Designing a minibinder for a carrier domain-containing protein

The surface that this binder covers belongs to a carrier domain-containing protein from the Terrabacteria group. It consists mainly of a helix, bearing a tyrosine and several nonpolar side chains, and a neighbouring loop that presents a leucine. Acidic residues flank both. The binder has 72 residues and meets this surface with its second and third helices and the loop between them.

Target sequence: MLDEIIGLLRENVDELEDVTLDADTSLIASGYMDSYEVVTLLMKLEQAFSISIDLDDLSLEDFETPGRIVSMVEGKRGN

Starting binder sequence: SIIEEIAELIEYLEEQFEKYQEEEELEEEELKLEKIKRLSSSSSRSSSNLEFILDMLKELARRVKRRIRARQ

All structures and binding effects described here are computed by a model, and experiments might show otherwise. Each design is compared with the parent sequence, meaning the best one found up to that point.

Design 1. The replacements K35Y, S44K and D55T together make the binder more likely to bind, by the model. In helix 2, Lys35 lies against target Met43 and forms a salt bridge with Glu46. Tyr35 hydrogen-bonds to that glutamate instead and extends the packing to target Leu42, as suits a ring with a polar tip. In the loop, Lys44 keeps the backbone hydrogen bond to target Asp56 and trades serine's additional hydrogen bond for packing. In helix 3, Thr55 bonds to target Ser35 through the backbone. No single replacement can take the credit, and all three are carried forward.

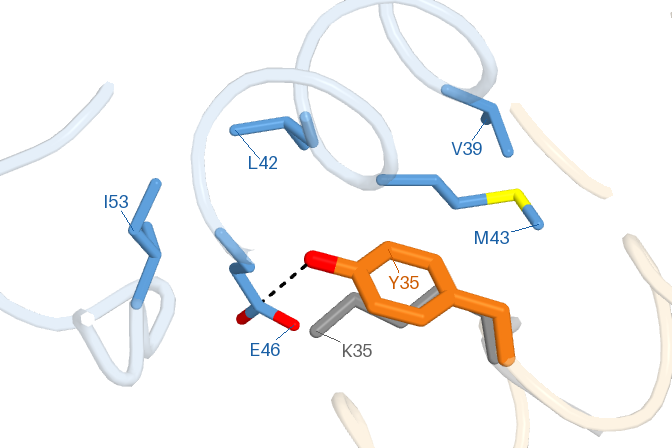
K35Y near target Leu42, Met43 and Glu46, with the old side chain in gray, the new one in orange and target residues in blue. In every panel, a dashed line is a polar contact in that particular model; the description keeps to bonds found in a majority of the models.

Design 2. With L39E, predicted binding becomes much less likely. Leu39 in binder helix 2 rests against target Leu55, whereas the glutamate variant cannot be placed reliably on the target. A negative charge is probably costly at a nonpolar contact on an already acidic surface. Leucine stays.

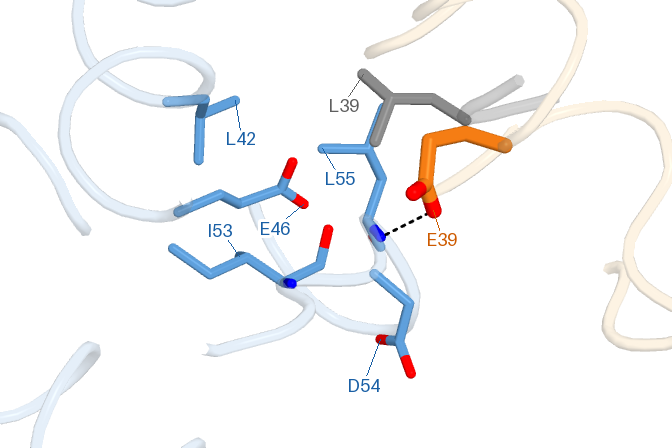
L39E beside target Glu46, Asp54 and Leu55.

Design 3. Y35V leaves the binder far less likely to bind, by the model. The parent's Tyr35 spans target Leu42, Met43 and Glu46, but with valine no dependable arrangement of the complex emerges. The short, branched side chain presumably lacks the reach, and it has no polar group to offer the glutamate, as both lysine and tyrosine do. Tyrosine is retained.

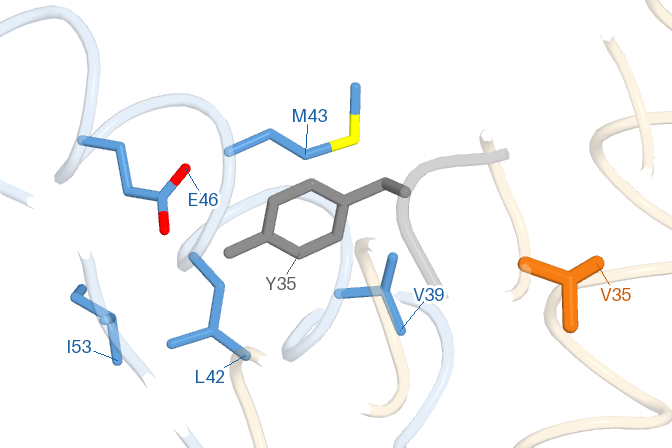
Y35V, overlaid on the parent's pose, with target Leu42, Met43 and Glu46.

Design 4. The model finds E29Y much more likely to bind. Glu29 in binder helix 2 hydrogen-bonds to target Tyr36, while Tyr29 packs against it, and pairing the rings plausibly buries more nonpolar surface. Changes elsewhere may contribute: binder Glu28 now hydrogen-bonds to target Tyr36, binder Phe52 reaches target Phe63, and binder Arg63 gains a salt bridge with target Asp34. This design becomes the parent sequence.

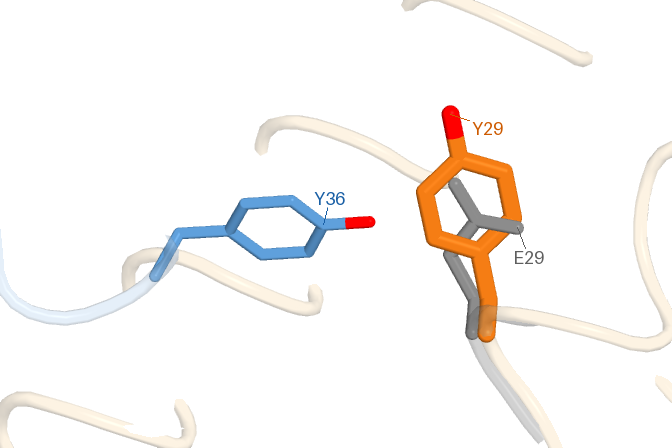
E29Y next to target Tyr36.

Design 5. E30A leaves the predicted likelihood of binding about the same. Although it adjoins Tyr29 in helix 2, position 30 makes no lasting contact with the target as either glutamate or alanine. The replacement is not kept.

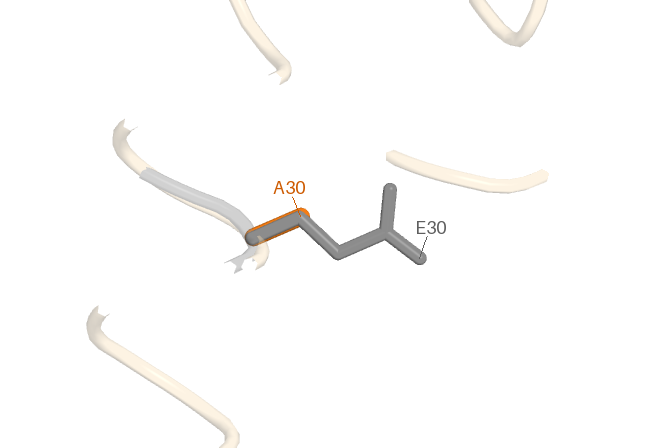
E30A, with no target residue near enough to be drawn.

Design 6. After E59W, the binder is much less likely to bind, by the model. Glu59 in helix 3 lies against target Asp34 and Tyr36, despite sharing the aspartate's charge. Tryptophan removes that repulsion and touches target Asp34 and Ser35, but it gives up Tyr36, and binder Phe52 loses target Phe63. The bulky ring may disturb the seating of the helix. Glu59 remains.

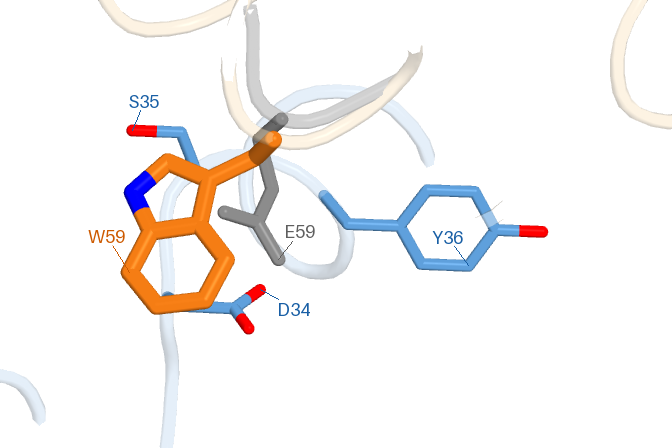
E59W with target Asp34, Ser35 and Tyr36.

Design 7. I53V is predicted to be about as likely to bind as the parent sequence. Ile53 in binder helix 3 packs against target Leu55, which the shorter valine only grazes. The loss may be tolerated because binder Leu39, Asn49 and Phe52 also surround that leucine. The parent sequence is unchanged.

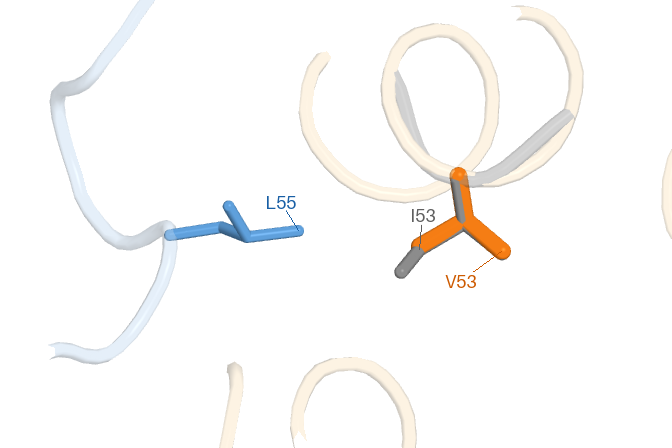
I53V beside target Leu55.

Design 8. K44L makes binding far less likely in the model. Lys44 in the binder's loop lies against target Asp56 and makes a backbone hydrogen bond to it, while Leu44 keeps no consistent contact. Serine also supports that bond, so the loop may need a polar residue here to sit properly, though not necessarily a positive one. Lysine is kept.

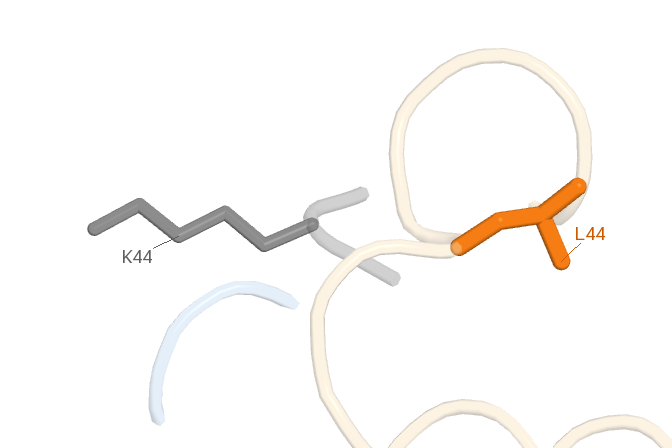
K44L, with the earlier binder overlaid on the new pose and no target residue close enough to be drawn.

Design 9. By the model, L60G is much less likely to bind. Binder Leu60 in helix 3 rests on target Tyr36, and glycine hardly reaches it. Binder Glu28 also loses its bond to that tyrosine, and Phe52 parts from target Leu58 and Ser59. New contacts, including a salt bridge from binder Arg38 to target Glu46, do not compensate. Glycine probably leaves a gap and loosens the helix, and it is discarded.

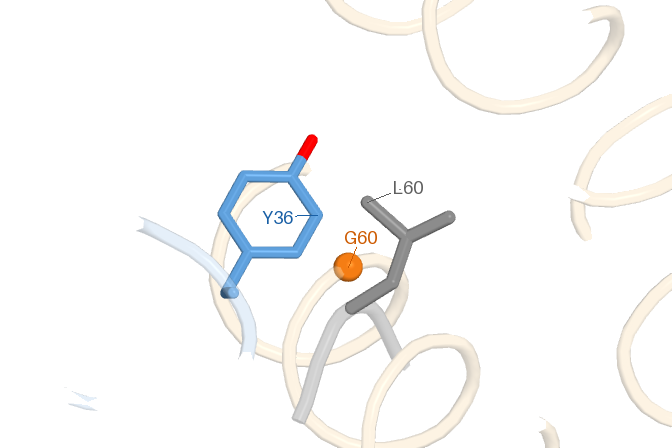
L60G near target Tyr36.

Design 10. L60V, at the same position, changes the modelled likelihood of binding little. Valine preserves the packing against target Tyr36, while binder Lys32 gains contact with target Thr40 and Glu59 no longer packs against target Asp34. Set beside glycine, this suggests that a modest nonpolar side chain is enough. The parent sequence keeps leucine.

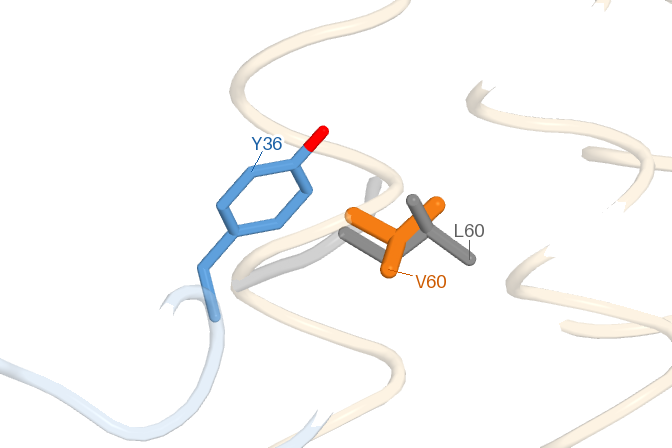
L60V near target Tyr36.

Design 11. Combining K32R, F52H and I53F makes predicted binding far less likely. Phe52 in binder helix 3 nestles among target Leu55, Leu58, Ser59, Leu60 and Phe63, of which the smaller, more polar histidine retains only Leu60. In helix 2, Arg32 gains target Met43 but loses lysine's contact with Val39 and its hydrogen bond to Tyr36. Phe53 still meets target Leu55. The lost packing at position 52 is a plausible cause, although the replacements are not separated. None is kept.

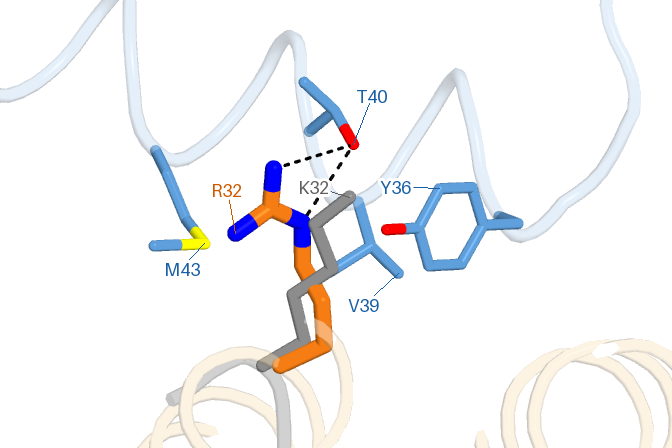
K32R with target Tyr36, Val39, Thr40 and Met43.

Design 12. The set L39I, F52V and E59K is much less likely to bind, according to the model. No trustworthy complex is obtained, so the new contacts are unknown. The first two replacements reshape or shrink side chains that meet target Leu55, and the third reverses the charge beside target Asp34. Any attraction from the lysine fails to rescue the combination, and the parent sequence stands.

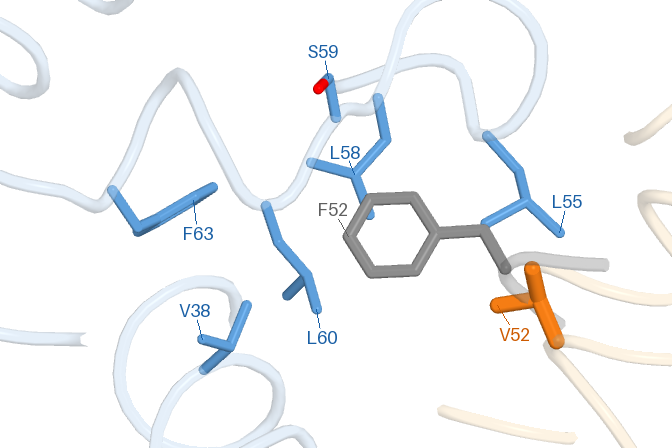
F52V among target Leu55, Leu58, Leu60 and Phe63.

Design 13. K32A makes the binder more likely to bind, by the model. Lys32 in helix 2 hydrogen-bonds to target Tyr36 and Thr40 and packs against Tyr36 and Val39, whereas alanine merely brushes this helix. Binder Glu28 loses its bond to target Tyr36, and binder Tyr35 gains target Val39. The contacts alone do not explain the improvement. Perhaps alanine avoids the cost of partly burying a long, charged side chain. The replacement is carried forward.

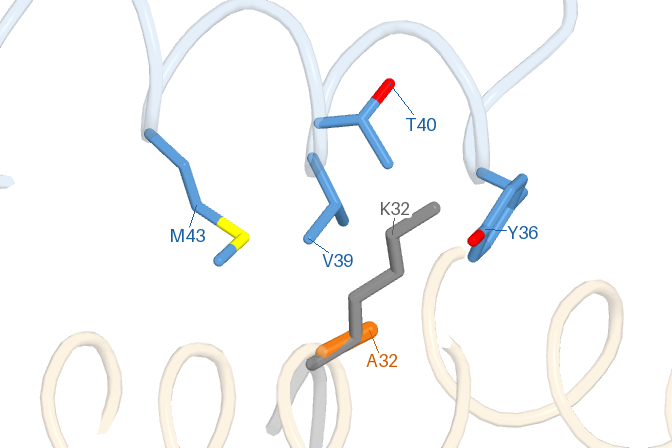
K32A facing target Tyr36, Val39, Thr40 and Met43.

Design 14. With I3R, M56L and E59G, the model rates binding as less likely. Position 3 in helix 1 has no persistent target contact before or after. In helix 3, Leu56 adds target Val38 to methionine's contact with Val39, but Gly59 gives up the packing against target Asp34 and only skims Ser35 and Tyr36. Binder Thr55 gains target Leu60, while Phe52 loses target Phe63. Glycine within the helix may be responsible, but it is not tested alone. All three replacements are dropped.

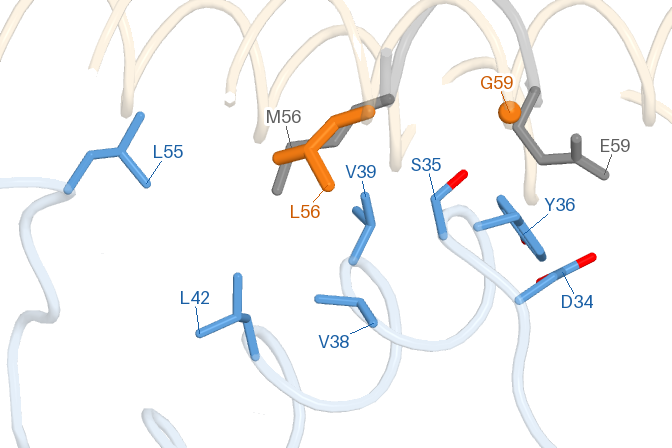
M56L and E59G with target Asp34, Ser35, Tyr36, Val38 and Val39.

Design 15. K19R is about as likely to bind as its parent, by the model. The replacement conserves a positive charge in helix 1, where neither side chain steadily engages the target. It is not adopted.

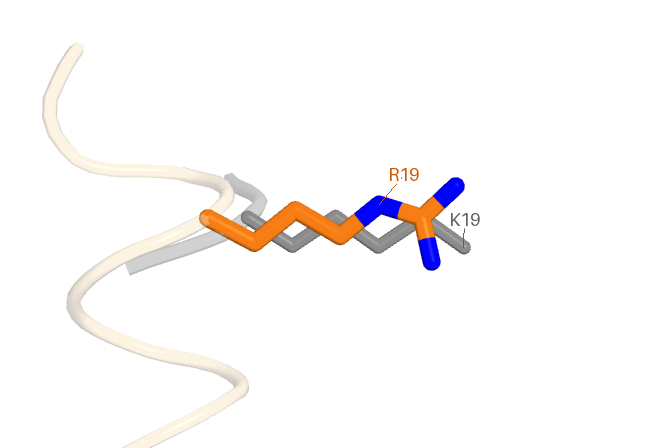
K19R, with no target residue within drawing range.

Design 16. Y35N, L39M and R63S together make modelled binding far less likely. The variant has no reliable placement on the target. In the parent, Tyr35 covers target Val39, Leu42, Met43 and Glu46, and Leu39 meets target Leu55. Arg63 in helix 3 forms salt bridges with target Asp34 and Glu37 and lies against Tyr36. Asparagine and serine are probably too short for their roles, though the effect cannot be assigned to any one replacement. The design is set aside.

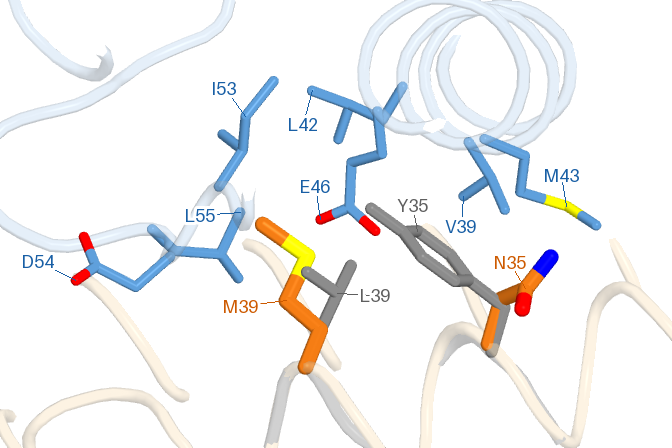
Y35N and L39M, overlaid on the parent's pose, with target Leu42, Met43, Glu46 and Leu55.

The best overall is design 13, which carries E29Y, K32A, K35Y, S44K and D55T. By the model, it is much more likely to bind than the starting sequence, and its interface is predicted with confidence.

Final binder sequence: SIIEEIAELIEYLEEQFEKYQEEEELEEYELALEYIKRLSSSSKRSSSNLEFILTMLKELARRVKRRIRARQ

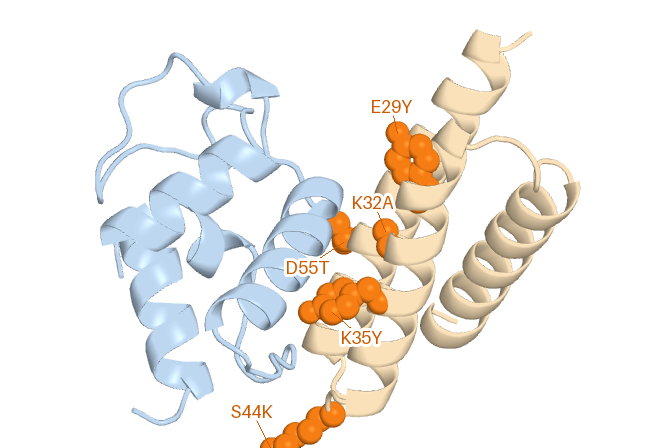
The whole final complex, with the target in pale blue, the binder in pale orange and side chains that differ from the start as orange spheres.

For this target, the predictions favor nonpolar packing bordered by polar partners for the acidic residues. Along the target's helix, they favor an aromatic ring at binder position 29 and a nonpolar side chain at 60, both against target Tyr36, together with a small residue at 32 and a long, polar-tipped tyrosine at 35. Around target Leu55 and its neighbours, binder Leu39 and Phe52 carry the packing, with isoleucine or valine at 53. At the borders, the favored design has a polar residue at 44 beside target Asp56 and an arginine at 63 facing target Asp34 and Glu37.

The predictions argue against a negative charge at binder position 39, valine at 35, leucine at 44, tryptophan at 59 and glycine at 60. Shrinking Phe52, Glu59 or Arg63 also looks unfavorable, though that evidence comes only from combined replacements.